Designing a nanobody against a GNAT family acetyltransferase

The surface this nanobody covers belongs to a GNAT family N-acetyltransferase from Chloroflexota. It runs from two helices and the loop between them, gripped by the binder's CDR2, across to loops near the target's C-terminus, met by CDR3. All structures and effects described here come from computation, with none measured by experiment.

Target: MIDRLELTSQRLRIRHFNEGDFAACSDFRRRVFQLDDDAEATRRWLRWTVASYRELAGLGQPPYADYAIERRDTGGFLGAVGIVPTVLPWGALKGDASDDLLSPEVGLFWGLLPEYRCLGYATEAARSLLDFLFGELRLRRVVATTEHDNLASQRVMQKLGMRLRRNPLDKPAWCQVVGVLENDR

Starting nanobody: QVQLQESGGGLVQAGGSLRLSCAASGRTFIIVTMGWFRQAPGKEREFVAAIHPPFGSTKYVDSVKGRFTISRDNSKNTVYLEMNSLKPEDTAVYYCGAMVYYGYYLGKEGDYDYWGQGTQVTVSS

The predicted pose of the binder on its target:
């Protein structure tokens, strides 16, 4: 059971959010997700996130949560990377509109504040998380999702070695581009 | 399948208030995000407001910030739009939309899987 995650890379530290991160969380949610949350909505999100690190470990589940990304040299907050419970409509991804079943998958999330984009940070953070997911948790594969017009995220998927699949159907609209990475370790 | 039904539209004088409702029925447990869009005559449909569970995260178009409030009753699968300080430029058909699974951005029309038939709001000067 893992109730604490701290990963390091060449330039980054990936750590748990904590109560002291309210200002960073507020800024991140507003600028990355473009939300108009009031302070209480942000507080609920932060409290739930912090509790999830411990509570999921107590259930023997993967540590599904978002994790803070910071620069090792300055301690500056850059954004978040996450382990996301995900479902995918593999029937639709194969072009079969009649197969509407959903498959549970382990998803990977990344989001950076605008000023830190296009500097290799998303790929570096995501790769660190993948090393944990494949090396320590021994997951068979991970997935990521993005939109047809989100070329930056598609590029990150490619740099991670993911195989990209596009939904050839108009539905479901929420599932557009999927990256899949199998564990070969 | 999911069905969405808007209600609460009508005619109101400028400065007045109106409350729209959108009830979801059918296979509703998979609905994650609900939102409102509007379409004025001769214009494209535009985003108005959306609400994302479970923390009540919201997004609004700038022109309605401070005047409109979106809320959701998860037990009834119903979303509400409280519209205050209405202006003639708020006149439009208002559509309810639903995203079935996790979407990254609340204001993208193309990410919504289901739509209602719309309800007319007319604001007279």
């Amino acid at each position: 059971m893992i109730d604490r995650l701290e990963l390091t890379s060449q330039r980054l530290r990936i750590r748990h959010f904590n109560e002291g991160d309210f200002a960073a969380c507020s800024d991140f949610r507003r600028r990355v997700f473009q939300l108009d949350d009031d302070a209480e909505a942000t507080r609920r999100w932060l409290r739930w996130t912090v509790a999830s690190y411990r509570e999921l470990a107590g259930l023997g589940q993967p540590p599904y949560a978002d994790y803070a990304i910071e620069r090792r040299d300055t301690g500056g907050f850059l954004g978040a990377v996450g382990i996301v419970p995900t479902v995918l409509p593999w029937g639709a991804l194969k072009g079969d509109a009649s197969d509407d079943l959903l498959s549970p998958e382990v998803g990977l999330f990344w989001g950076l504040l605008p000023e830190y984009r296009c500097l290799g940070y998303a790929t570096e953070a995501a790769r660190s998380l993948l090393d944990f997911l494949f090396g320590e948790l021994r997951l068979r594969r991970v997935v990521a999702t993005t939109e047809h017009d989100n070329l930056a995220s598609q590029r990150v998927m490619q740099k991670l070695g993911m195989r990209l699949r596009r939904n050839p159907l108009d539905k479901p609209a929420w599932c557009q581009v999927v990256g899949v990475l199998e564990n070969d370790r | 399948q999911v069905q969405l039904q808007e209600s609460g539209g009508g005619l109101v004088q400028a400065g007045g208030s109106l409350r729209l409702s959108c009830a979801a029925s059918g296979r509703t447990f998979i609905i994650v995000t609900m939102g409102w869009f509007r379409q004025a005559p001769g214009k494209e449909r535009e985003f108005v407001a959306a609400i994302h569970p479970p923390f009540g995260s919201t997004k609004y178009v700038d022109s309605v910030k401070g005047r409109f409030t979106i809320s959701r009753d998860n037990s009834k699968n119903t979303v509400y739009l409280e519209m205050n300080s209405l202006k003639p430029e708020d006149t439009a058909v208002y559509y309810c939309g639903a995203m079935v699974y996790y979407g990254y951005y609340l204001g993208k029309e193309g990410d919504y899987d289901y739509w209602g038939q719309g309800t007319q709001v007319t604001v007279s000067s």

Numbering is sequential along each chain, without an antibody scheme. Each round alters the template, meaning the best design so far, and is judged against it.

Round 1 changes Tyr101 to His and Tyr105 to Arg in CDR3, for a predicted gain. The smaller His101 keeps the target's Trp174 but gives up its Val87 and Leu102. Arg105 settles against the target's Glu147, which the tyrosine only grazed, perhaps helped by opposite charge. Both substitutions enter the template.

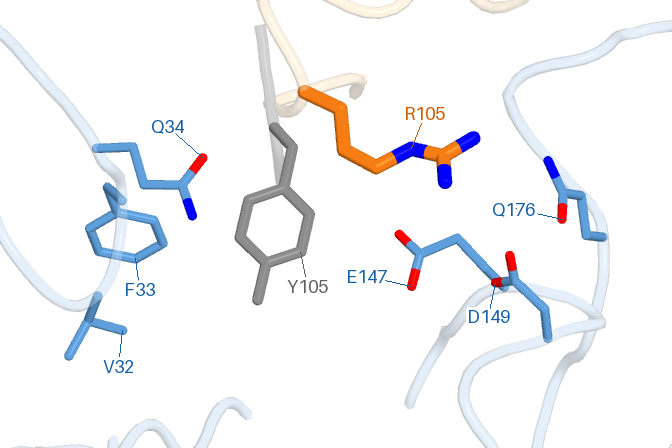
Tyr105 to Arg near the target's Phe33, Gln34 and Glu147, with the old side chain gray, the new one orange and target residues blue. Each close-up shows one of several predicted models, with close polar atoms joined by dashes; the discussion ignores those that don't recur across predictions.

Round 2 tries Lys59 to Arg and Leu106 to Ile, and the variant is predicted to bind more weakly. Lys59 hydrogen-bonds to both backbone and side chain of the target's Gln34, whereas arginine misses the backbone, a possible cost. Either residue at 106 merely brushes the target's Leu35. The template stands.

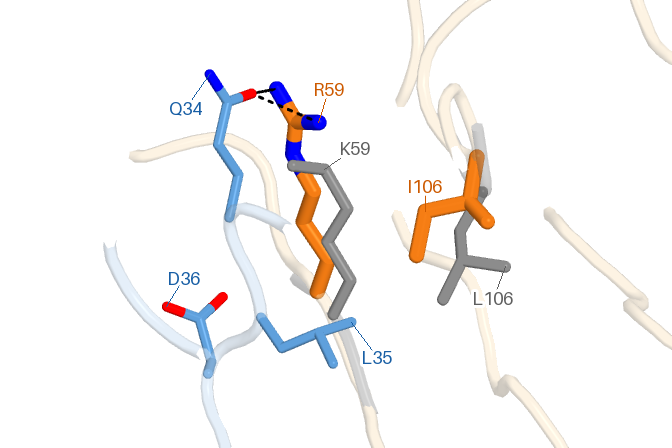
Lys59 to Arg and Leu106 to Ile beside the target's Gln34, Leu35 and Asp36.

Round 3 brings Phe29 to Ser in CDR1 and Asp113 to Gly in CDR3, which together are expected to enhance affinity. Neither new residue holds the target, but the binder's Tyr102 now meets the target's Val87 and Leu102, and its Asp111 meets Trp174. The effect may be indirect, through loop shape. Both are kept.

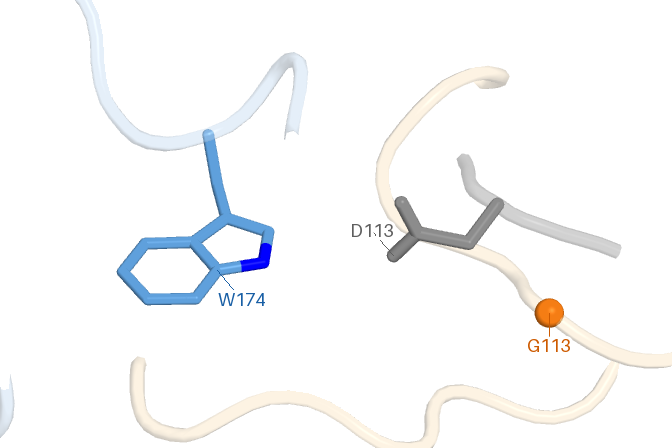
Asp113 to Gly near the target's Trp174.

Round 4 changes Phe55 to Lys and Ser57 to Tyr in CDR2, with a large predicted loss. In the template, Phe55 rests on the target's Arg44, Trp45 and Trp48, while Ser57 hydrogen-bonds to its Arg29 and Asp37. The variant cannot be placed reliably. Plausibly a charge suits the aromatic patch poorly, or tyrosine crowds the serine's site. Neither is kept.

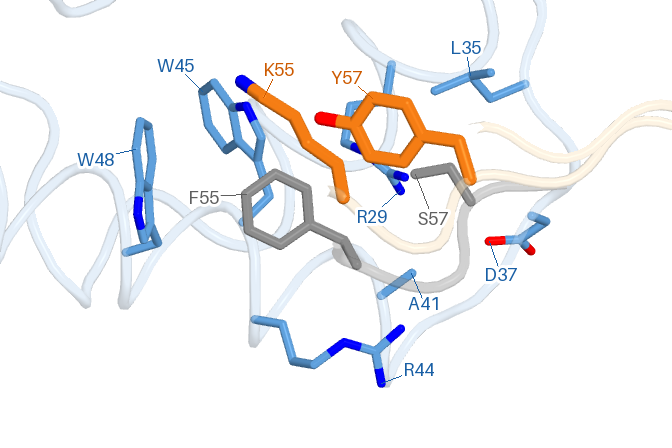
Phe55 to Lys and Ser57 to Tyr among the target's Arg29, Asp37, Arg44, Trp45 and Trp48.

With Thr58 to Asn and Tyr104 to Met, round 5 is far less likely to bind, by the model. Thr58 hydrogen-bonds with the target's Asp36 and Asp37, largely through its backbone, while Tyr104 has no lasting contact in this template. Threonine's branched side chain may help keep that backbone extended, but the variant's position is too uncertain to tell. Both are dropped.

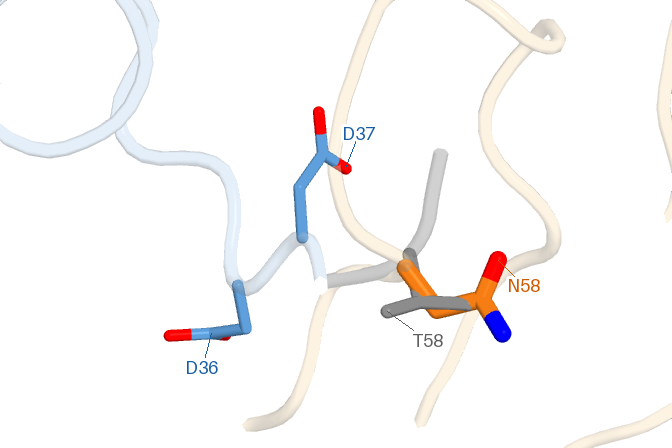
Thr58 to Asn by the target's Asp36 and Asp37, with the variant laid onto the earlier pose.

Round 6 makes Met99 to Ala and Tyr104 to Arg, a pair predicted to be helpful. Position 99 stays clear of the target. Arg104, however, lies along the target's Phe33 and Phe109 and forms a salt bridge with its Asp66. A long chain ending in a positive charge suits this aromatic and acidic site, and probably explains the result. Both substitutions carry forward.

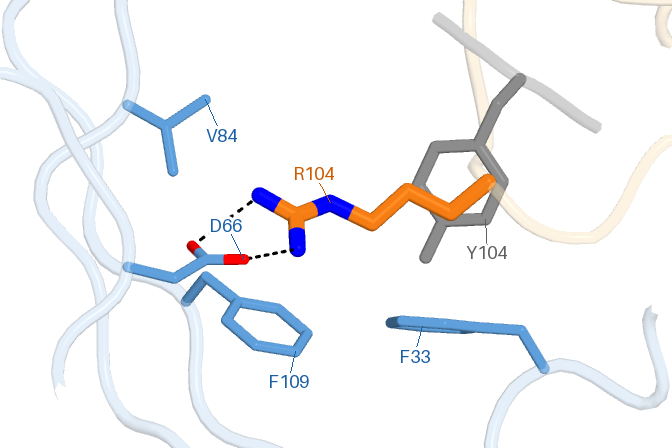
Tyr104 to Arg with the target's Phe33, Asp66, Val84 and Phe109.

In round 7, Phe55 to Ile and Ser57 to Asn are expected to reduce affinity sharply. Ile55 keeps the backbone hydrogen bond to the target's Arg44 but loses both Trp45 and Trp48. Asn57 still bonds to the target's Arg29, so the lost aromatic packing is the likelier cause. The template is unchanged.

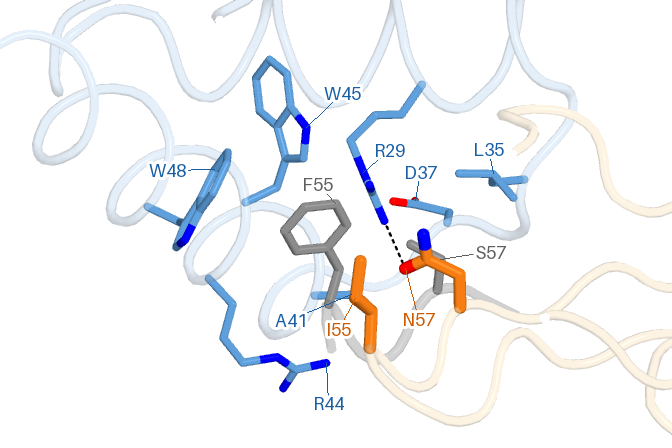
Phe55 to Ile and Ser57 to Asn facing the target's Arg29, Arg44, Trp45 and Trp48.

Round 8 pairs Gly56 to Ser with Arg104 to Val, and the predicted loss is large. No dependable binding position emerges. Valine is too short and uncharged to replace arginine's bridge to the target's Asp66, although giving up the flexible Gly56, near the target's Ala41 and Arg44, could also matter. Both are discarded.

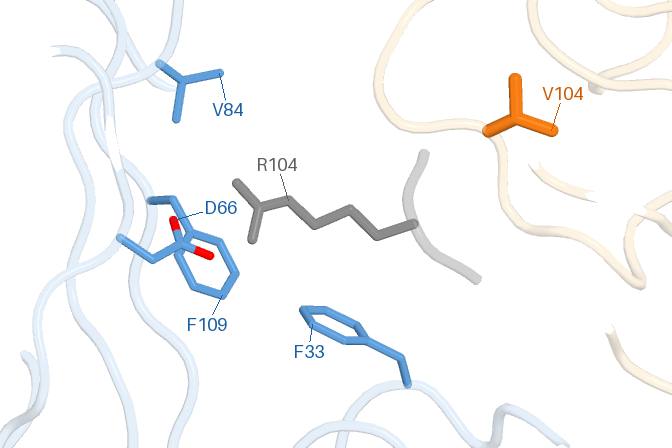
Arg104 to Val near the target's Phe33, Asp66 and Phe109, with the variant laid onto the earlier pose.

Round 9, Phe55 to Tyr and Gly110 to Asn, is predicted to be harmful. Tyr55 holds the target's Trp45 but loses Trp48, suggesting that even an added hydroxyl disturbs the fit. Asn110 gains contact with the target's Ala173, while the binder's Lys108 loses its salt bridge to Glu147. The template remains.

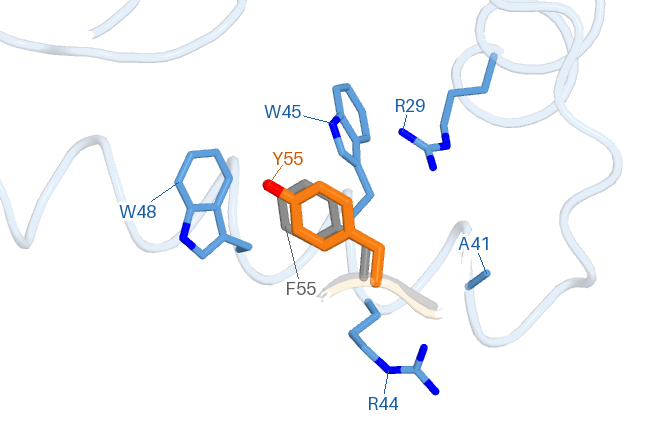
Phe55 to Tyr against the target's Arg44, Trp45 and Trp48.

After Arg105 to Glu and Gly110 to Ser in round 10, the nanobody is predicted to bind more tightly. Glu105 gives up a hydrogen bond to the target's Gln34 but stays on Phe33, so that contact tolerates either charge. Ser110 nestles against the target's Ala173 and makes a backbone-to-backbone hydrogen bond with Trp174, which may anchor CDR3. Both join the template.

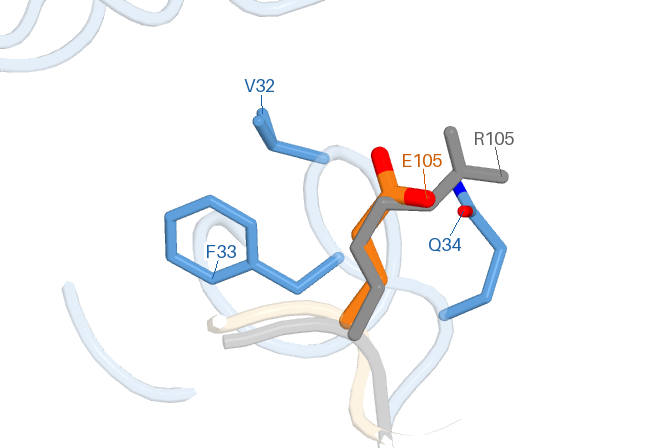
Arg105 to Glu beside the target's Val32, Phe33 and Gln34.

Round 11 substitutes Glu105 to Trp and Lys108 to Ser, leaving a design less likely to bind, by the model. Tryptophan meets the target's Phe33 just as glutamate does, with no new partner for its bulk. Ser108 loses lysine's contact with the target's acidic Glu147, the more evident cost. Neither is retained.

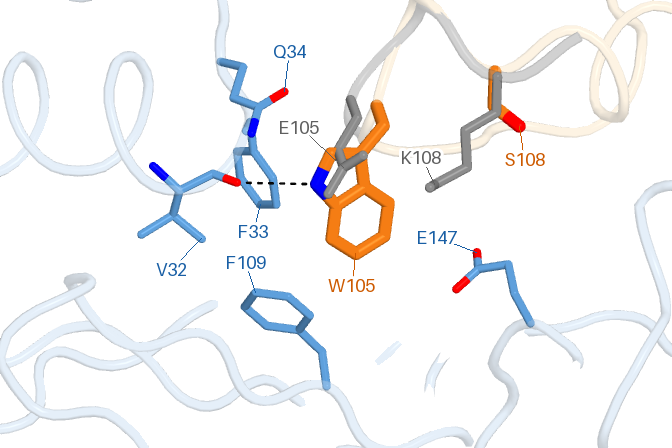
Glu105 to Trp and Lys108 to Ser near the target's Phe33 and Glu147.

Round 12 changes Phe55 to Leu and Ser57 to Ala, for a heavy predicted loss. Leu55 still reaches both target tryptophans but loses the backbone bond to Arg44. Alanine, lacking a hydroxyl, forfeits the bonds to the target's Arg29 and Asp37. Hydrophobic contact alone seems insufficient here, and the template stays.

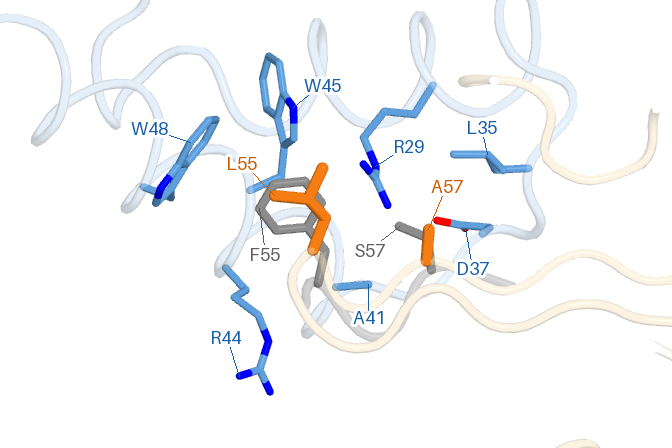
Phe55 to Leu and Ser57 to Ala among the target's Arg29, Asp37, Arg44, Trp45 and Trp48.

Round 13 introduces Arg104 to Tyr and Lys108 to Arg, and is predicted to bind much more weakly. Tyr104 keeps the target's Phe33 and Phe109 but cannot form the salt bridge with Asp66. Arg108 gains a bridge to the target's Glu147, yet the binder's Glu105 and Ser110 lose their holds. Both substitutions are set aside.

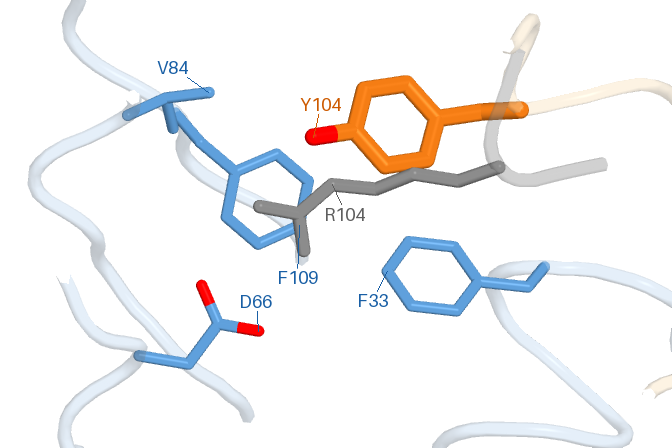
Arg104 to Tyr with the target's Phe33, Asp66, Val84 and Phe109.

Round 14 combines Arg104 to Tyr with Ser110 to Gly, which is expected to reduce affinity greatly. Here the tyrosine leaves the aromatic site for the target's Thr146 and Glu147, and Gly110 loses the backbone bond to Trp174. The missing bridge to the target's Asp66, shared with round 13, points to the charge at 104, though neither round isolates it. The template holds.

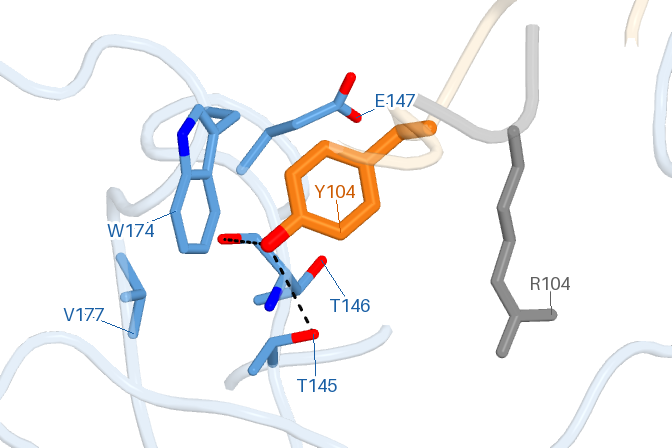
Arg104 to Tyr near the target's Thr145, Thr146 and Glu147, with the old binder laid onto the new pose.

In round 15, Gly56 to Val and Ser110 to Tyr are predicted to be harmless, leaving binding about the same. Val56 leans on the target's Arg44. Tyr110 preserves the contacts with the target's Ala173 and Trp174 and adds a hydrogen bond to Glu147. The contacts do not explain why these additions bring no benefit, and the template is retained.

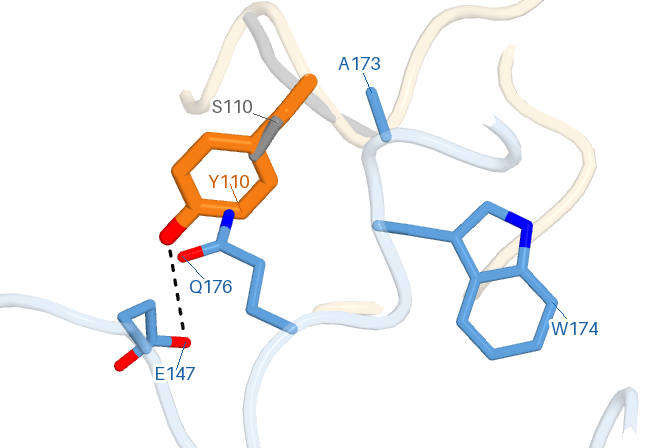
Ser110 to Tyr among the target's Glu147, Ala173, Trp174 and Gln176.

The best design is therefore the round 10 template, which also carries the substitutions of rounds 1, 3 and 6. Its interface is modelled with confidence, and it is far more likely to bind than the starting nanobody, by the model.

Final nanobody: QVQLQESGGGLVQAGGSLRLSCAASGRTSIIVTMGWFRQAPGKEREFVAAIHPPFGSTKYVDSVKGRFTISRDNSKNTVYLEMNSLKPEDTAVYYCGAAVHYGRELGKESDYGYWGQGTQVTVSS

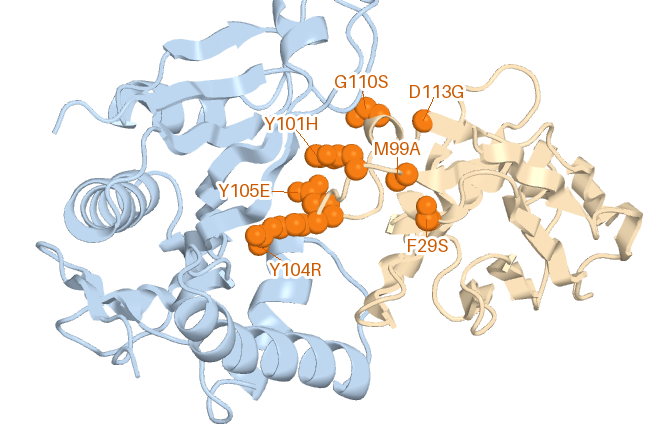
The final complex, with the target pale blue, the binder pale orange and side chains that differ from the start as orange spheres.

Since substitutions come in pairs, preferences at single positions are inferences. In and around CDR2, the predictions favor Phe55 on the target's Trp45 and Trp48, and a small hydroxyl at 57 for its Arg29 and Asp37. The binder's Thr58, Lys59, Tyr60 and Lys65 hold the target's loop from Phe33 to Asp37 through backbone bonds and a salt bridge to Asp36.

In CDR3, they favor Arg104, reaching along the target's Phe33 and Phe109 to Asp66, and Lys108 beside its Glu147. The binder's His101 and Leu106 cover the target's Trp174 and Leu35, while Glu105 rests on Phe33 with no evident need for more bulk. Position 110 appears to want a backbone bond to the target's Trp174, which serine and tyrosine both supply. The predictions argue against replacing Phe55 or Ser57, removing the positive charge at 104, shortening Lys108, or assuming that extra contacts mean tighter binding.